Side-chain recognition in a nanobody modelled against an Actinidia Surfeit locus protein

The target was a Surfeit locus protein from Actinidia, possibly a single domain of it: MGKKGVKGGGATNDKEGKNLLGQPSFKELENGRFKCVEMGHEVPYHAKDLYANPKHCRLGLIDAAVARNQPPLNMFLPNPLSSSKLICKLTGDTVNKSEEHIWKHINGKTFLQYVREKGS

The starting binder was a nanobody of 116 residues, numbered sequentially and not by an antibody scheme: EVQLVESGGGLVQAGGSLGLSCSASGLTSDAAIMGWYRQAPGKQREFVARILSNGSAKYADTVKGRFTISRDNAKNTVYLQMNSLKPEDTAVYYCSSIYLTPEVYWGQGTLVTVSS

Predicted complex (target, then binder):
Amino acid sequence: MGKKGVKGGGATNDKEGKNLLGQPSFKELENGRFKCVEMGHEVPYHAKDLYANPKHCRLGLIDAAVARNQPPLNMFLPNPLSSSKLICKLTGDTVNKSEEHIWKHINGKTFLQYVREKGS
Amino acid sequence: EVQLVESGGGLVQAGGSLGLSCSASGLTSDAAIMGWYRQAPGKQREFVARILSNGSAKYADTVKGRFTISRDNAKNTVYLQMNSLKPEDTAVYYCSSIYLTPEVYWGQGTLVTVSS
């Protein structure tokens, strides 16, 4: 299993959902800069890939997905106590706001049992 | 606007019981999740219990078996029955509601004091 991955940030290196939401969306501006649709930040062309990797970008993508009810984040709501956590609206469990923890939860036995019982 | 009003706080001796309630008012749909949180003097606010609209409940380990959360969706009200109270349960108790929008609201809190 020694397949070497490409060092393209979170593009295809999926370790248990670490790149669950993929890359941010960009809109090209008239000045040649790019605006992140999800968070509103402007970056130059050469920084787009570097922008996508930092933890704050990954957290911003999660927040945008929750607000837009975008699968798989349509299963989660904000935690009133902590901006670093979410609440699963099916199980009531607290889940750390990270792509890896979200992925583990939605593939977990407890979550999947709730989905089956609801008759989804 | 949504307003949450807690009630039922007070002074009680250790081993005693106390019931809290929290009513939501305003032009809102039903809350997806309602819950109770508490903050002791000099400490961070902590989770106590939450209940989903379908009645499923979750509890902090420190209160399991002693506290029971329930809700009345018709009244937009959440309740917390606290039994076997300990001095460590002394805190301001806050109600919170979470909507599918996904807005979060807090009440102003009600003080519970448990004397030894």

The site comprised strand residues L77, P78, I87 and G92 to T94 of the target, together with loop residues P80, L81 and K89 to T91. The binder's CDR3 lay over L77, P78, P80 and K89, its CDR2 faced I87 and L90 to T94, and its framework met P80 and L81. All structures and outcomes described here were computed, and experiments might show different effects. Each mutant was made from, and compared with, the best design up to that point, called the parent.

Modelling suggested that, upon the replacement T101P in CDR3, the binder retained its affinity for the target. Neither threonine nor proline made a lasting contact across the interface, and the loop apparently tolerated proline's restricted backbone. The replacement was not kept.

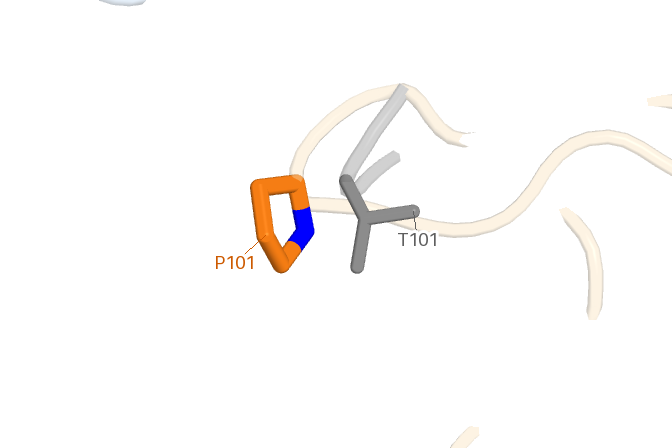
T101P, with no target residue near enough to draw; close-ups show the old side chain in gray, the new one in orange and target residues in blue. Here and below, any dashes link polar atoms that lie close in one sampled model; only those that persist from model to model count as bonds in the text.

In mutant L100F, predicted target binding was diminished. The CDR3 leucine had rested against target L77 and K89, whereas the phenylalanine mutant could not be placed on the target with confidence. A rigid aromatic ring may have fitted poorly between these two side chains. The parent was unchanged.

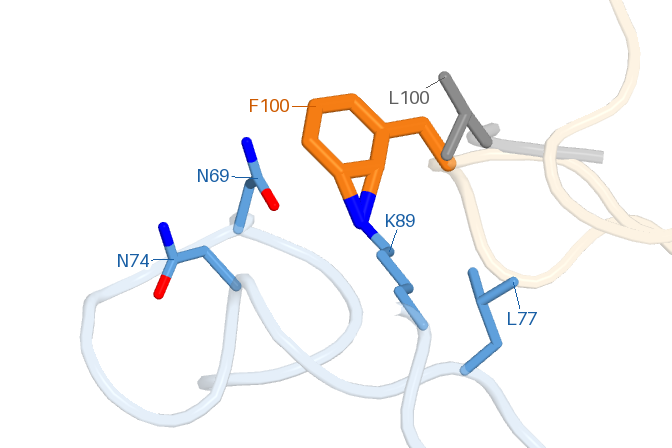
L100F beside target N69, N74, L77 and K89.

When Y99W was introduced into CDR3, the modelled complex was weaker, and the replacement was dropped. The tyrosine had only grazed target L77, and the mutant had no reliable binding geometry. So marginal a contact did not explain the loss.

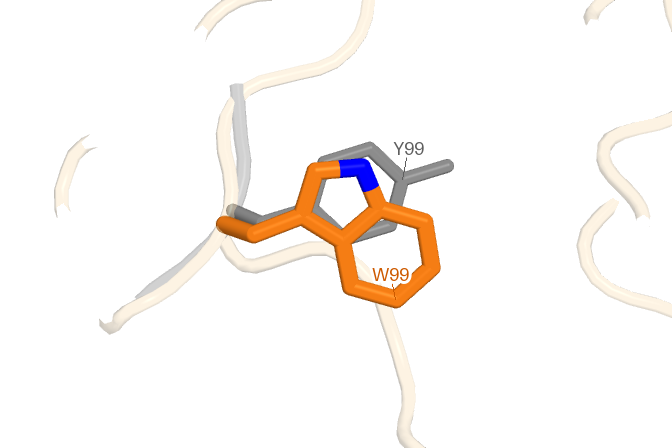
Y99W, with no target residue within drawing range.

In the model, R50M appeared to leave the binder much worse at binding the target. This CDR2 arginine had lain against target I87 and G92 and formed hydrogen bonds to the G92 backbone and to T94. The mutant's placement was uncertain. Methionine offers a long, flexible chain but no hydrogen-bond donor, so the loss of polar anchoring was a likely cause. Arginine stayed.

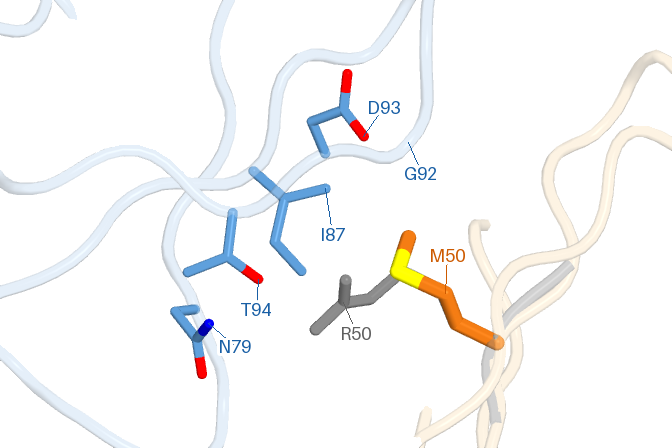
R50M superposed on the parent's pose, with target N79, I87, G92, D93 and T94.

Modelling suggested that, upon the replacement I98K, the binder lost much of its affinity. The CDR3 isoleucine had been seated against target L77 and P80, and no dependable pose emerged with lysine. These nonpolar neighbors could offer little to compensate a charged group for the water it would shed, which probably accounted for the penalty. The mutant was discarded.

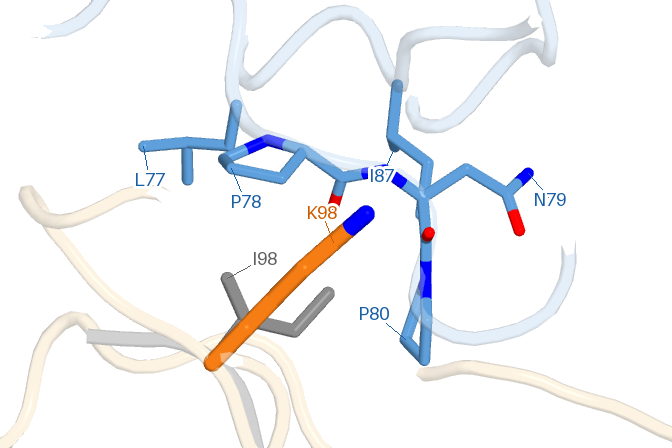
I98K overlaid on the parent's pose, near target L77, P78, P80 and I87.

In mutant Y99R, predicted binding was preserved, and the parent stayed in place. Arginine brushed target L77 as lightly as tyrosine had. Binder position 99 thus seemed to need no aromatic ring, and the earlier cost of tryptophan may have reflected its particular shape or an effect on the loop.

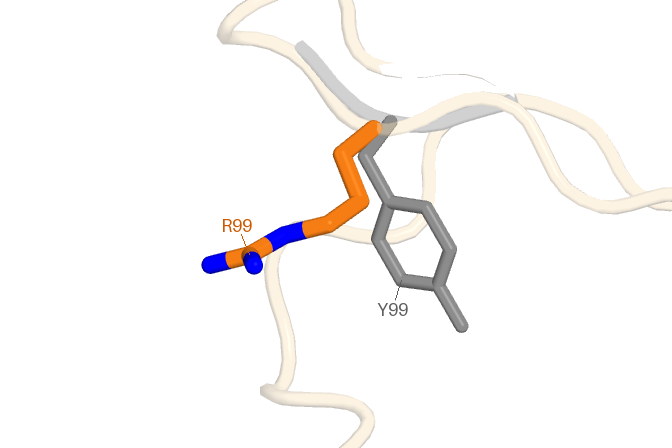
Y99R, for which no target residue lies close enough to be shown.

When P102V was introduced, the complex was predicted to be weaker. The CDR3 proline had leaned on target P78, while the valine mutant gave no trustworthy pose. Valine is similar in size but lacks the ring that restrains the backbone, so proline may have supplied both a contact and a favorable loop shape. It was retained.

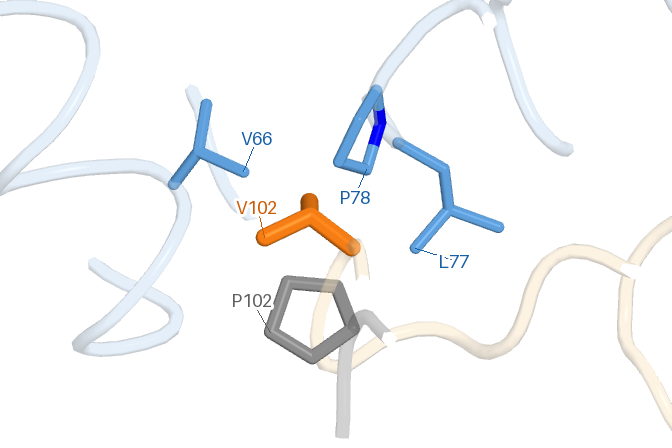
P102V placed on the parent's pose, with target V66, L77 and P78.

In the model, S96V appeared to leave the binder far worse at binding, and it was not adopted. The serine, at the base of CDR3, had touched target P80, and the mutant could not be docked convincingly. Although valine is more hydrophobic, its branch may have crowded a proline already surrounded by binder Y37, I98, V104 and W106.

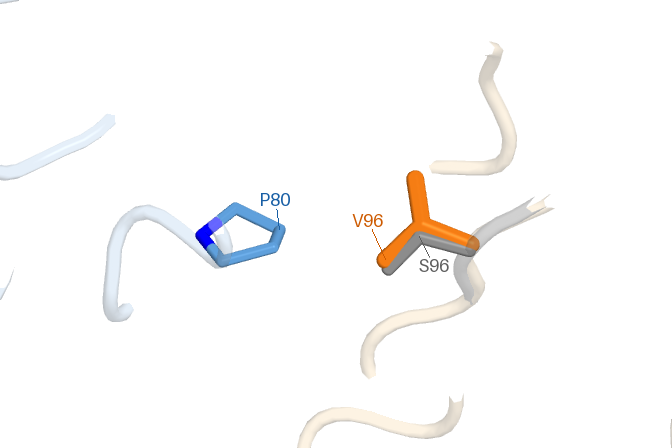
S96V set on the parent's pose, next to target P80.

Modelling suggested that, upon the double replacement K58T/I98F, the binder lost a great deal of affinity. In the parent, K58 of CDR2 had contacted target G92 and formed a salt bridge with D93, while I98 had met target L77 and P80. The mutant's pose was unresolved. Threonine could not supply the charge, and phenylalanine may have been too bulky, but the two effects could not be separated. Neither replacement was kept.

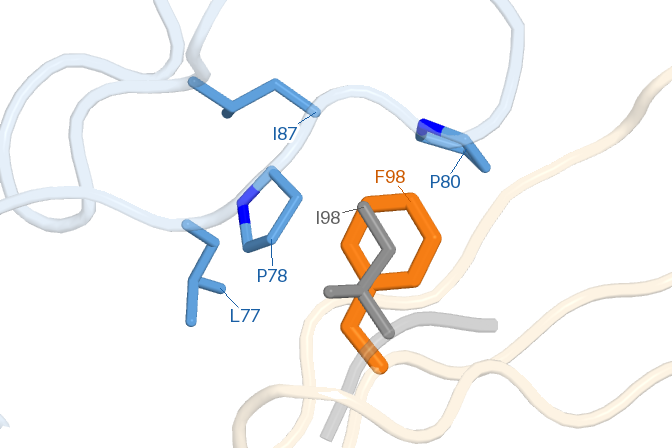
I98F, one of the two replacements, among target L77, P78, P80 and I87.

In mutant L52I, predicted binding was enhanced. The CDR2 leucine had covered target L90, T91 and G92. Isoleucine met the first two, and nearby binder N54 gained a hydrogen bond to the backbone of target L90. Moving the branch closer to the main chain may have let the two loops settle into a better register. This mutant became the parent.

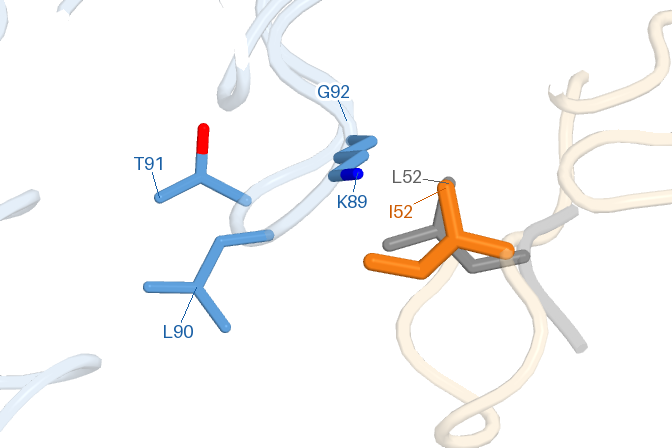
L52I against target K89, L90, T91 and G92.

When R50F was introduced, the modelled complex was far weaker, and no credible pose was found. Phenylalanine could not reproduce the arginine's hydrogen bonds to the target's G92 backbone and T94. As with methionine, nonpolar bulk seemed a poor substitute for a donor. The parent kept its arginine.

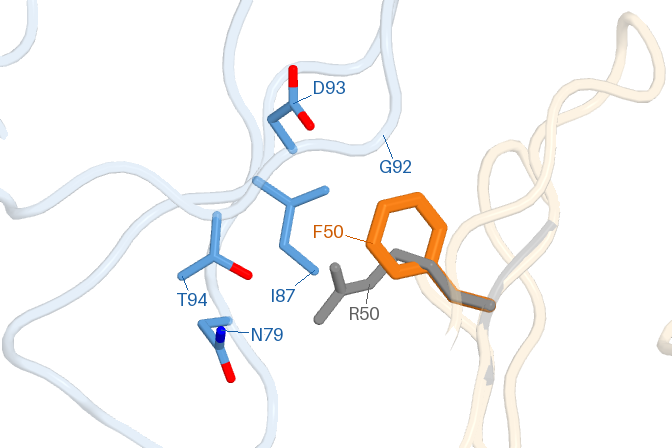
R50F superposed on the parent's pose, facing target N79, I87, G92, D93 and T94.

In the model, L100D appeared to leave the binder better at binding the target. Where leucine had made nonpolar contacts with target L77 and K89, aspartate formed a salt bridge with K89, and binder P102 additionally reached target A67. Pairing with the lysine's charge was apparently worth more than covering its hydrocarbon chain. The replacement was carried forward alongside L52I.

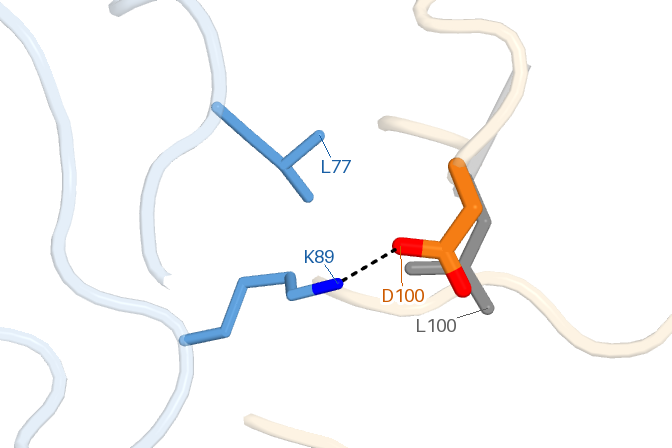
L100D with target L77 and K89.

Modelling suggested that, upon the replacement D100W, the binder's affinity fell sharply. Tryptophan lay against target K89 but could not form the salt bridge. Binder P102 lost target A67, and binder I52 lost a contact with target G92 that had reappeared in the parent. Together with the phenylalanine result, this argued against a large ring at position 100. Aspartate remained.

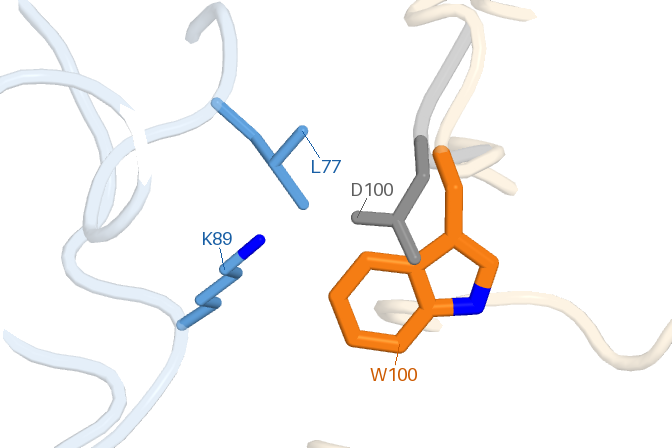
D100W alongside target L77 and K89.

In mutant T101P, now made on the parent carrying I52 and D100, predicted binding was preserved. Threonine had skimmed target A67, and proline had no persistent partner. Binder D100 gained a hydrogen bond to target N69 and a contact with L77, while binder R50 no longer rested on target G92. These shifts brought no clear net benefit, and threonine was kept.

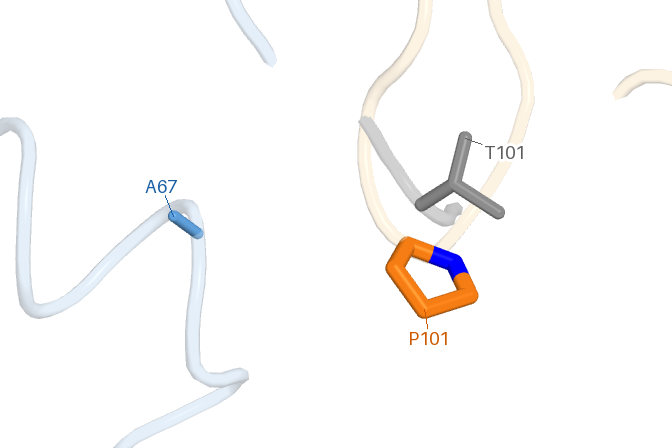
T101P near target A67.

When R50H/I52V was introduced, the complex was predicted to be tighter. Histidine preserved the arginine's contact with target I87 and its hydrogen bond to the G92 backbone, but gave up the bond to T94 and the nonpolar contact with G92. Valine met target K89, where isoleucine had met L90, T91 and G92. Two shorter side chains may have allowed CDR2 a closer fit, although neither could be credited alone. The T94 bond was evidently dispensable in this combination, which pointed to the backbone bond as the more important one. The double mutant became the parent.

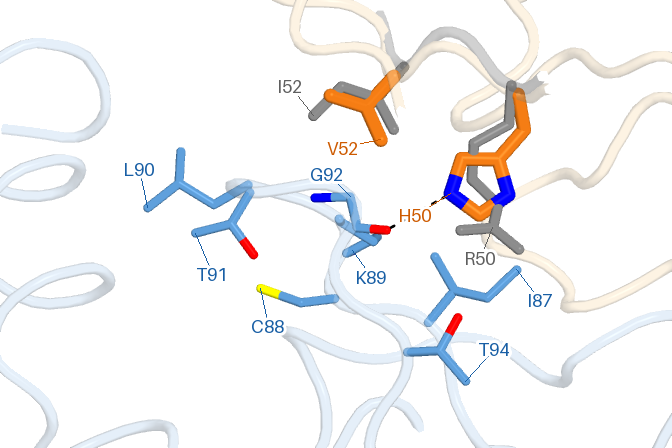
R50H/I52V with target I87 through G92 and T94.

In the model, H50I/V52A appeared to leave the binder much worse at binding, and the pair was rejected. The mutant had no well-defined position on the target. Isoleucine could not donate histidine's hydrogen bond to the target's G92 backbone, and alanine offered less surface than valine to target K89. The result agreed with the other nonpolar replacements at position 50, but either change could have been responsible.

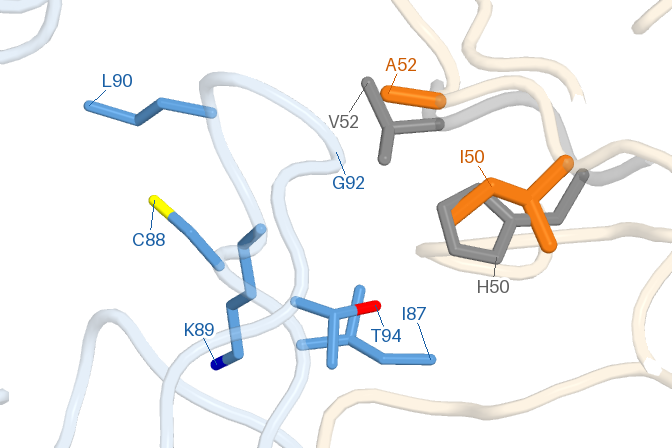
H50I/V52A with target I87, C88, K89, L90, G92 and T94.

In mutant A32Y, predicted binding was diminished. The CDR1 alanine had made only glancing contact with target L77 and K89. Tyrosine pressed against both, and binder I98 gained a contact with target P78, but the salt bridge between binder D100 and target K89 disappeared. The ring probably disturbed that ion pair, at a cost that the added packing did not repay. Alanine was retained.

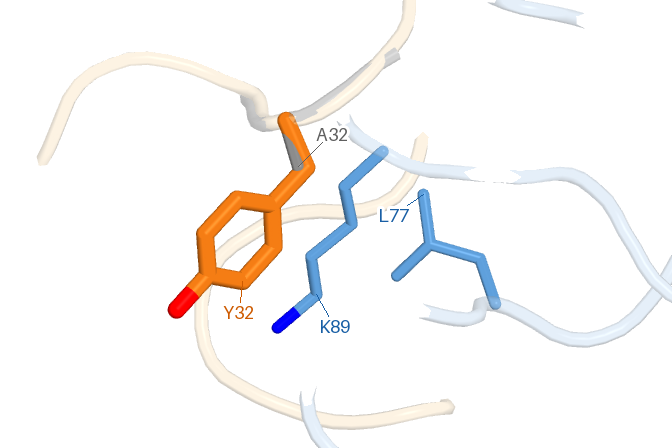
A32Y next to target L77 and K89.

When I98D was introduced, the modelled complex was much weaker, and the parent stood. Aspartate still touched target L77 but lost the isoleucine's contact with P80. Since lysine had also been costly here, this nonpolar patch seemed to disfavor charge of either sign. An acid that helped at binder position 100, opposite a lysine, made no salt bridge two residues away.

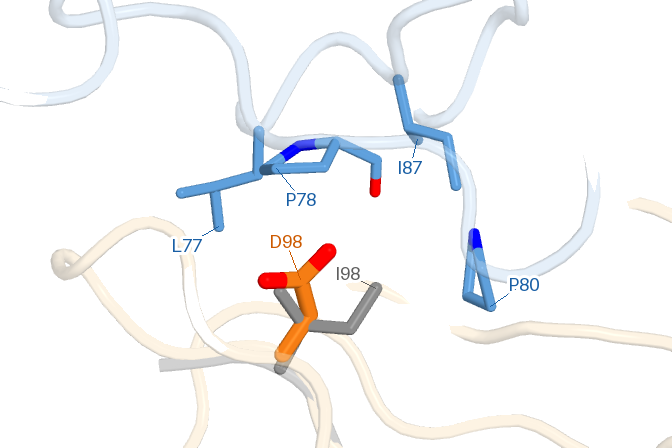
I98D among target L77, P78, P80 and I87.

The best design overall carried R50H/L52V/L100D relative to the start. It was predicted to bind far better than the starting nanobody, although its interface was modelled with only moderate confidence. Its sequence was: EVQLVESGGGLVQAGGSLGLSCSASGLTSDAAIMGWYRQAPGKQREFVAHIVSNGSAKYADTVKGRFTISRDNAKNTVYLQMNSLKPEDTAVYYCSSIYDTPEVYWGQGTLVTVSS

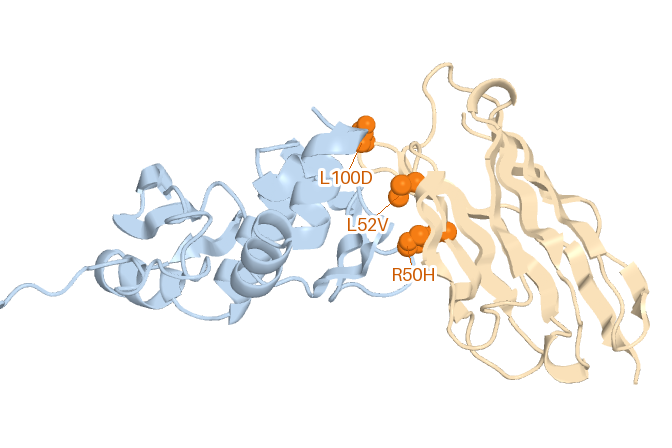
The whole final complex, with the target in pale blue, the binder in pale orange and the side chains that differ from the start as orange spheres.

The predictions favored a binder that enclosed the target's nonpolar L77, P78, P80 and L81 with closely fitted side chains. Binder I98 and P102 were preferred to the alternatives tried, as was the small serine at position 96. Binder I33 met target L77 and I87, while Y37, R45, V104 and W106 lined the P80 and L81 loop, though these five positions were never varied.

Around target K89 to D93, the predictions favored specific polar partners: an aspartate at binder position 100 for K89, a donor such as histidine at 50 for the G92 backbone, and a compact, branched isoleucine or valine at 52, the latter tested only with H50. In the final model, binder K58 kept its salt bridge with target D93, N54 bonded to the target's L90 backbone and touched K118, and S56 bonded to target Y114, although their individual worth was not established. Binder positions 99 and 101 contributed little direct contact and tolerated arginine and proline, respectively.

The changes to avoid, by these predictions, were a charge at binder position 98, a purely nonpolar residue at 50, valine at 96 or 102, tryptophan at 99, and aromatic bulk at 32 or 100, where added contact with target K89 came at the expense of its salt bridge.